The binder covers a largely helical, hydrophobic surface of PCNA-interacting partner, an annelid protein shown here in what may be a single domain. Leucine and isoleucine side chains fill much of this patch, with a loop at one edge and the acidic end of the chain at another.

Target sequence: LKLYAEQLILSYLELLVNSRNELSLATVINVPDRDIDHQSFTHIKHEAAKRNLSIYQTILSFITRIRLGGKSYAPPSDNPLTNHIKGLSEFVDVLNKLHSILEE

The starting design is a 67-residue minibinder that lays two helices across this surface.

Starting sequence: MSRKKLAKIIAFIYDLLLEWGRRIKEKIKRRRRDDDDDDDDAEDDFDEFLYSLGKFYFKLAARIAAQ

Every structure and every verdict on binding here comes from computation, with nothing measured. Each step edits the incumbent, the best design so far, and is compared with it. Edits always refer to binder residues.

## Step 1: Positions 13 and 17

Problem: Does I13V + L17V undermine the incumbent's predicted hold on the target?

Solution: Yes, severely, and no reliable complex is predicted. In the first helix, binder Ile13 nestles among target Ile9, Tyr12, Leu13 and Leu98, while binder Leu17 only grazes the surface nearby. Valine shortens both side chains and may leave this hydrophobic center underfilled, though neither edit is tested alone.

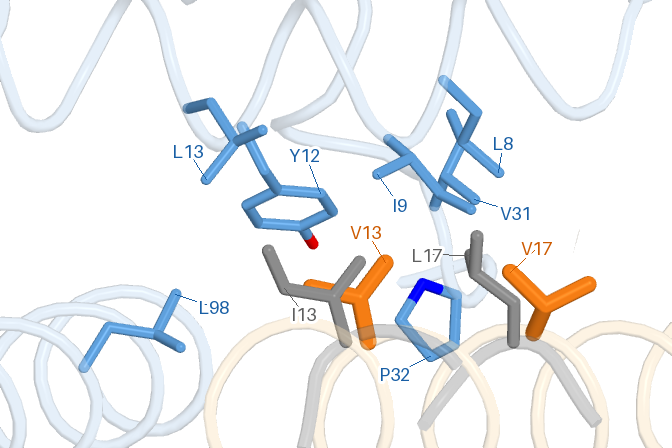
I13V + L17V near target Ile9, Tyr12, Leu13 and Leu98, with old side chains in gray, new ones in orange and target residues in blue. The close-ups each come from a single predicted structure, whose polar contacts are dashed; the text follows the consensus of the predictions, so the two can differ.

## Step 2: Positions 9, 17 and 53

Problem: Does I9W + L17Y + L53V leave predicted affinity intact?

Solution: No, it drops steeply, and the binder's placement becomes uncertain. Binder Ile9 normally meets target Leu16, Ile101 and Leu102, and binder Leu53, in the second helix, meets target Ala5 and Ile9. The new rings at 9 and 17 could crowd the interface, or the shorter valine could leave a gap.

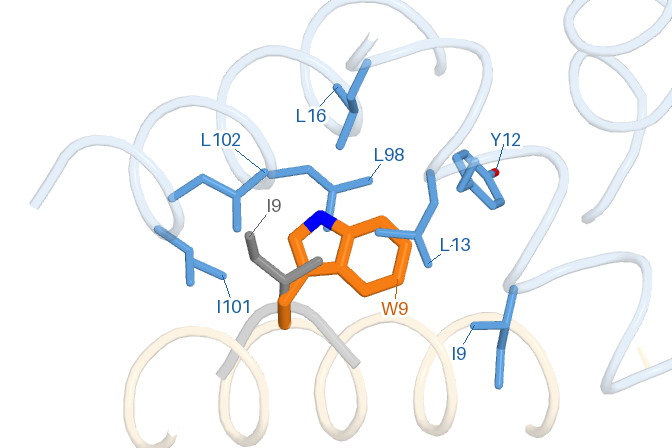
I9W beside target Leu16, Ile101 and Leu102.

## Step 3: Position 53

Problem: Does L53I leave modelled binding intact?

Solution: No, it impairs it badly, leaving no trustworthy docking. Isoleucine is as large and as hydrophobic as leucine, but it branches closer to the backbone. The fit against target Ala5 and Ile9 therefore seems to depend on shape.

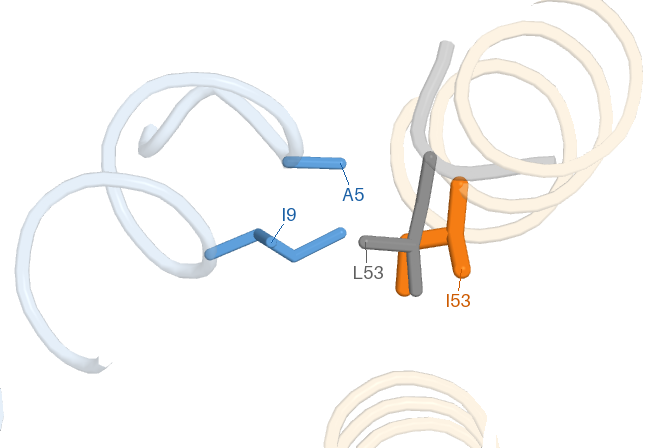
L53I next to target Ala5 and Ile9.

## Step 4: Position 52

Problem: Does S52D weaken or strengthen predicted binding?

Solution: It strengthens it, and the edit joins the incumbent. Binder Ser52 only brushes target Ala5 from the second helix, and aspartate does the same. The position gains a negative charge, but its contacts do not explain the improvement.

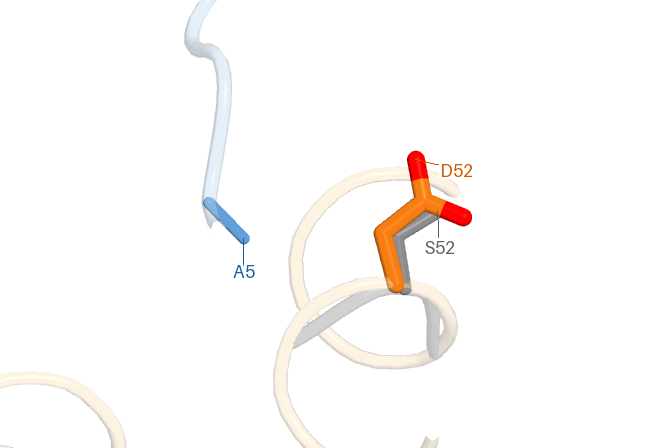
S52D near target Ala5.

## Step 5: Positions 5, 20 and 49

Problem: Does K5R + W20E + F49L undermine what the incumbent does well in the model?

Solution: Yes, heavily, and no dependable arrangement emerges. In the incumbent, binder Lys5 hydrogen-bonds to the backbone of target Leu102 and Glu104. Binder Trp20 covers target Leu3, Val31 and Pro32, and binder Phe49 rests on target Leu3, Ala5 and Leu8. Arginine keeps the positive charge, so the loss of two aromatic rings is the likelier cause.

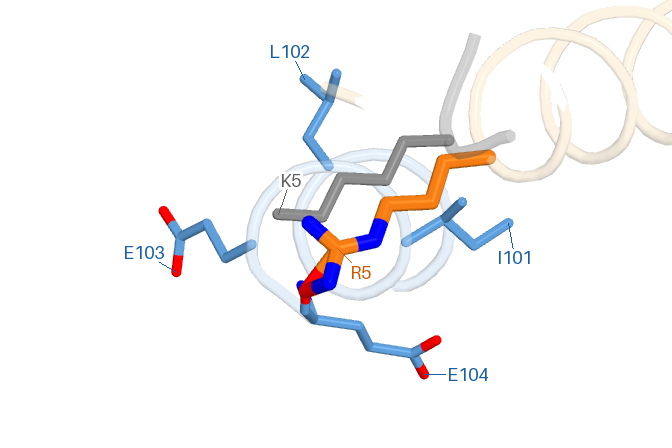
K5R beside target Leu102 and Glu104.

## Step 6: Position 49

Problem: Is predicted affinity intact after F49L alone?

Solution: No, it falls sharply, with no credible complex. This edit is damaging even without its companions from step 5. Leucine remains hydrophobic, but probably cannot span target Leu3, Ala5 and Leu8 as the broad, flat ring does.

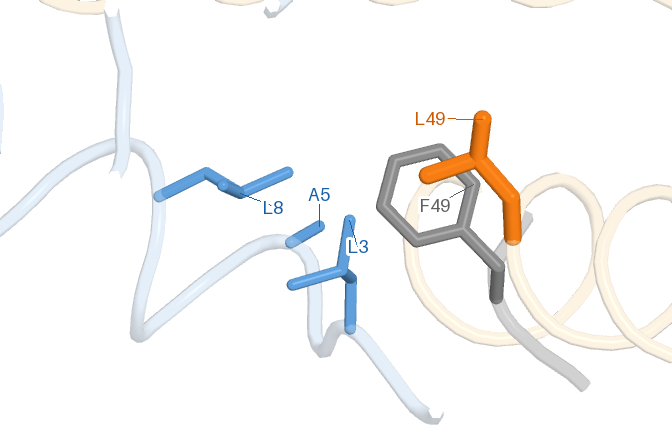
F49L against target Leu3, Ala5 and Leu8.

## Step 7: Position 49 again

Problem: Does F49I preserve computed binding?

Solution: No, binding is predicted to suffer greatly, and the binder finds no settled position. Two differently branched side chains now fall short against target Leu3, Ala5 and Leu8, which suggests that the ring's size or flatness matters.

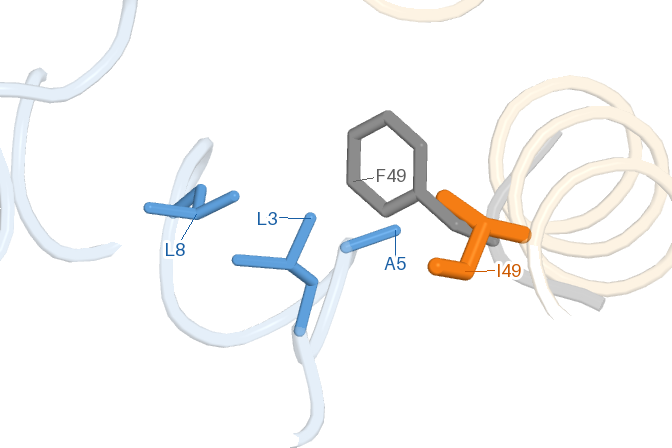
F49I laid onto the earlier design's pose, beside target Leu3, Ala5 and Leu8.

## Step 8: Positions 8, 13 and 53

Problem: Is binding expected to weaken or strengthen with K8R + I13Y + L53K?

Solution: It is expected to weaken drastically, and the docking becomes unreliable. Binder Lys8 lies against target Ile101 and forms a salt bridge with target Glu104, roles that arginine could plausibly fill. The other edits look harsher, putting a bulky tyrosine into the hydrophobic center and a charge against target Ala5 and Ile9. Their separate effects are unresolved here.

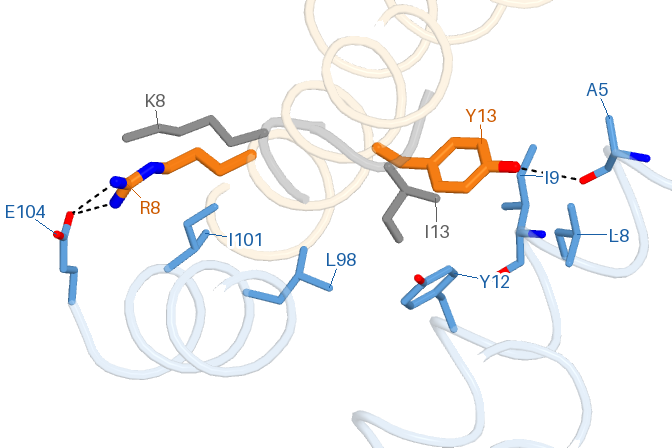
I13Y and K8R among target Ile9, Tyr12, Leu98, Ile101 and Glu104.

## Step 9: Positions 8, 13 and 48

Problem: Does K8P + I13T + E48L undermine the modelled interface?

Solution: Yes, deeply, and no convincing complex remains. Proline cannot form the salt bridge to target Glu104 and may distort the first helix. Threonine brings a smaller, polar side chain to target Tyr12 and Leu98, while binder Glu48 has only a glancing contact with target Lys2 to lose. The blame cannot be assigned to one edit.

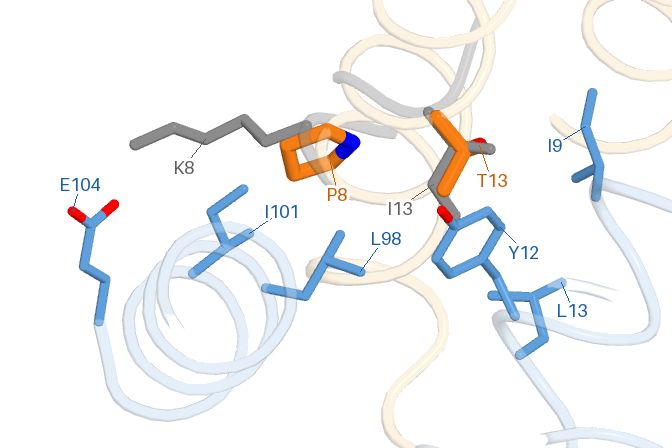
I13T and K8P near target Tyr12, Leu98, Ile101 and Glu104.

## Step 10: Positions 16 and 20

Problem: Does L16F + W20Y leave the binder's computed affinity intact?

Solution: No, the predicted drop is large, and the binding mode is left uncertain. Binder Leu16 fits among target Tyr12, Pro32 and Val94, beside the loop that binder Trp20 covers. Phenylalanine may be too bulky for the first site, or tyrosine too small for the second.

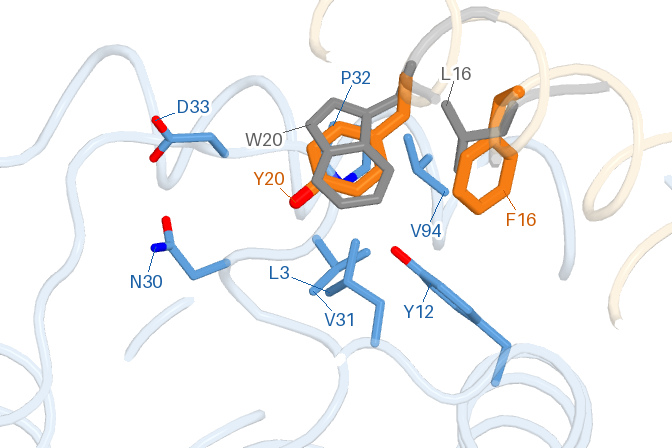
L16F + W20Y around target Tyr12, Val31, Pro32 and Val94.

## Step 11: Position 9

Problem: Does I9F leave predicted binding intact?

Solution: No, it is badly impaired, and the model cannot place the binder reliably. Like the tryptophan in step 2, phenylalanine brings a rigid ring to the space bounded by target Leu16, Ile101 and Leu102. This time the edit stands alone, supporting the inference that room here is limited.

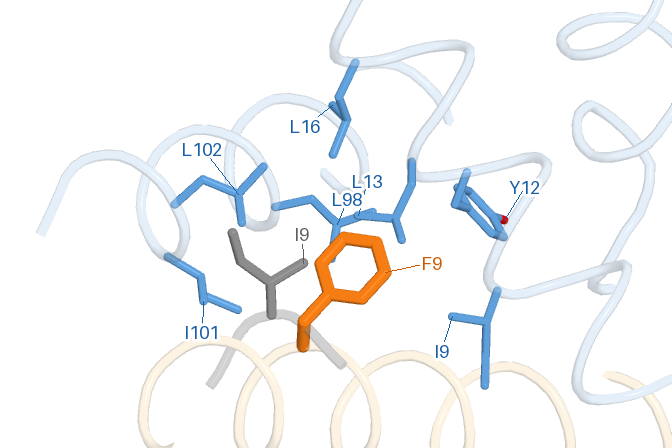
I9F among target Leu16, Ile101 and Leu102.

## Step 12: Positions 46, 53 and 56

Problem: Does F46D + L53Y + F56L weaken or strengthen modelled binding?

Solution: It weakens it greatly, with no secure docking. In the incumbent's second helix, Phe46 touches target Leu3, Leu53 meets target Ala5 and Ile9, and Phe56 lies across target Glu6, Ile9 and Leu10. Adding charge at the first, adding bulk at the second or removing the ring at the third could each spoil this hydrophobic face.

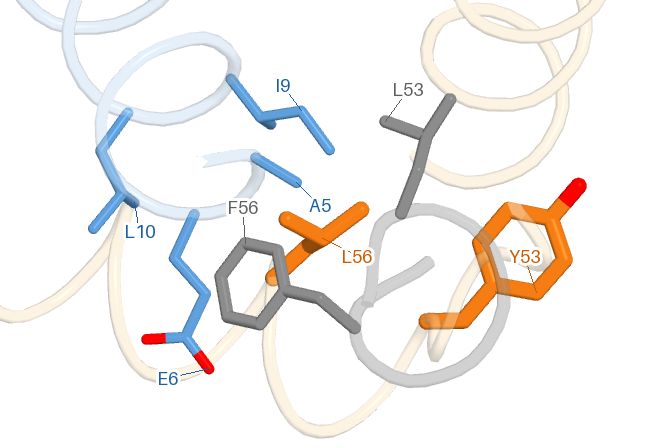
F56L and L53Y laid onto the earlier design's pose, near target Ala5, Glu6, Ile9 and Leu10.

## Step 13: Positions 20 and 22

Problem: Does W20E + R22M undermine the incumbent's predicted grip?

Solution: Yes, by a wide margin, although the binder still docks. Binder Glu20 touches target Pro32 and Asp33 and hydrogen-bonds to the backbone of Asp33, but loses tryptophan's contacts with target Leu3 and Val31. Neither residue at binder position 22 steadily touches the target. The likely reading is that a hydrogen bond cannot replace broad hydrophobic cover, especially when it brings two acidic residues together.

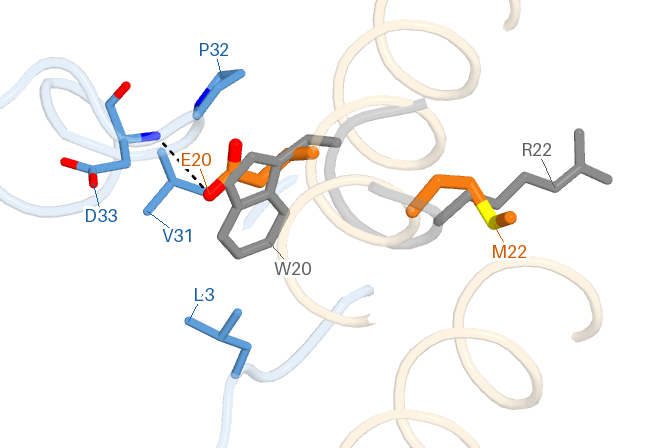
W20E + R22M, with target Leu3, Val31, Pro32 and Asp33.

## Step 14: Position 53 revisited

Problem: Does predicted affinity stay intact with L53K alone?

Solution: No, it plunges, and no well-defined complex forms in the model. Target Ala5 and Ile9 offer lysine's charge no partner, and its slender chain probably fits them less well than leucine. This edit could by itself account for the result of step 8.

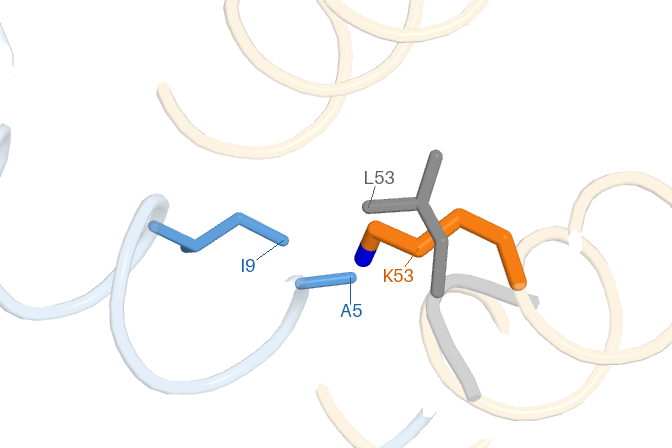
L53K facing target Ala5 and Ile9.

## Step 15: Positions 7, 8 and 15

Problem: Does A7L + K8R + D15E leave computed binding intact?

Solution: Yes, and it is predicted to improve it, so all three edits carry forward. Binder Arg8 keeps the contact with target Ile101 and the salt bridge to target Glu104, despite approaching the like-charged target Lys97. Binder positions 7 and 15 have no lasting target contact before or after, though leucine and glutamate may influence the helix itself. Binder Leu17 now settles against target Leu8. No single edit can take the credit.

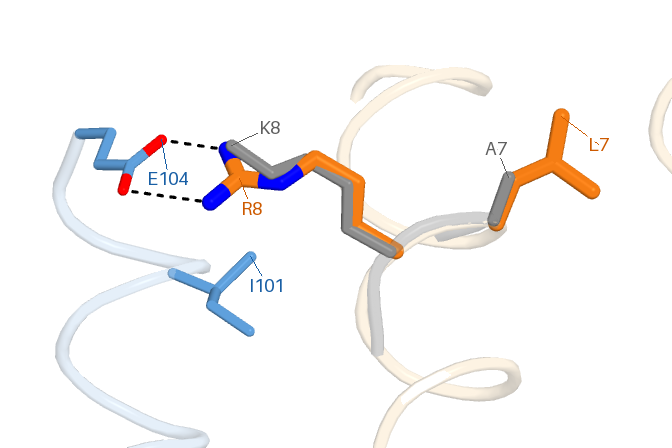
K8R and A7L, with target Ile101 and Glu104.

## Step 16: Positions 9 and 51

Problem: Does I9V + Y51P weaken or strengthen the predicted interaction?

Solution: It strengthens it, and this design becomes the incumbent. Binder Val9 still meets target Ile101 and Leu102 but no longer reaches target Leu16. Binder position 51 makes no consistent target contact as tyrosine or proline, although proline may bend the second helix.

Elsewhere, binder Leu17 gains target Ile9 and binder Trp20 gains target Tyr4. Binder Arg8 loses its close approach to target Lys97, and binder Lys5 gives up its hydrogen bond to the backbone of target Leu102. These shifts suggest a slight reseating of the binder, which either edit could cause.

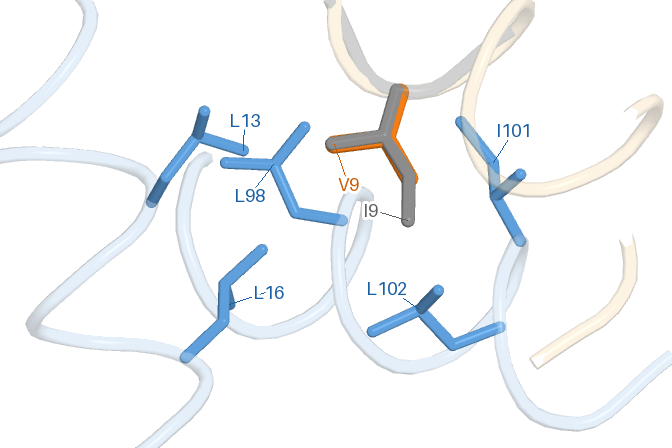
I9V beside target Leu16, Ile101 and Leu102.

## Step 17: Positions 32 and 49

Problem: Does R32A + F49L undermine what the incumbent achieves in the model?

Solution: Yes, severely, and the docking is no longer dependable. Binder Arg32 has no regular contact with the target, whereas binder Phe49 now lies against target Tyr4, Ala5 and Leu8. Since F49L alone is so costly in step 6, the missing ring is the probable cause.

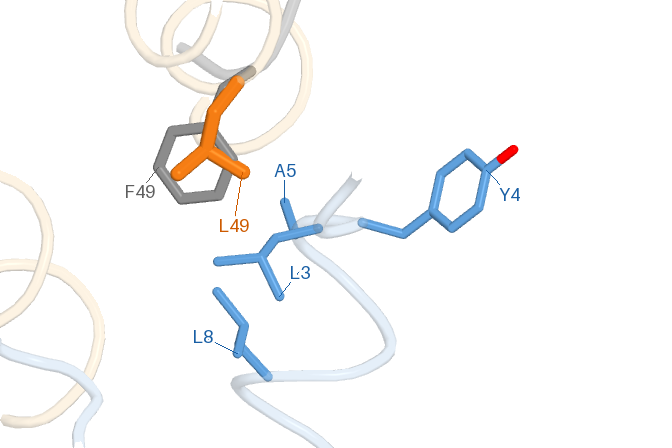
F49L near target Tyr4, Ala5 and Leu8.

## What this target wants

The best design overall comes from step 16 and carries A7L + K8R + I9V + D15E + Y51P + S52D. It is predicted to bind far better than the start, with a confidently modelled interface in which binder Asp52 also rests against target Leu3.

Final sequence: MSRKKLLRVIAFIYELLLEWGRRIKEKIKRRRRDDDDDDDDAEDDFDEFLPDLGKFYFKLAARIAAQ

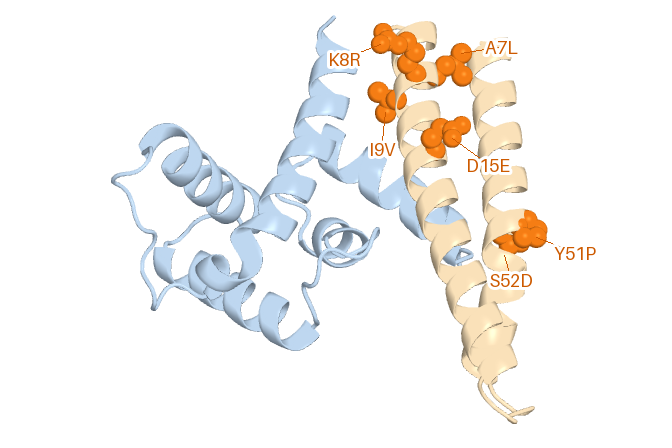
The final complex, with the target in pale blue, the binder in pale orange and side chains that differ from the start as orange spheres.

The predictions favor closely fitted hydrophobic side chains on both binder helices. The firmest evidence is for phenylalanine at 49, against target Tyr4, Ala5 and Leu8, and leucine at 53, against target Ala5 and Ile9. Position 9 suits a compact valine or isoleucine beside target Ile101 and Leu102.

Combined edits suggest, less firmly, keeping binder Ile13, Leu16 and Leu17 in the center, Trp20 over target Val31 and Pro32, and Phe56 over target Ile9 and Leu10. At the rim, the favored designs have lysine at 5 and lysine or arginine at 8 facing target Glu104, along with aspartate at 52.

The predictions argue against aromatic rings at 9, smaller aliphatic side chains at 49, and charge in place of the hydrophobic contacts at 20 or 53. Even a swap as mild as leucine to isoleucine at 53 is best avoided, since this surface appears to demand shape as well as hydrophobicity.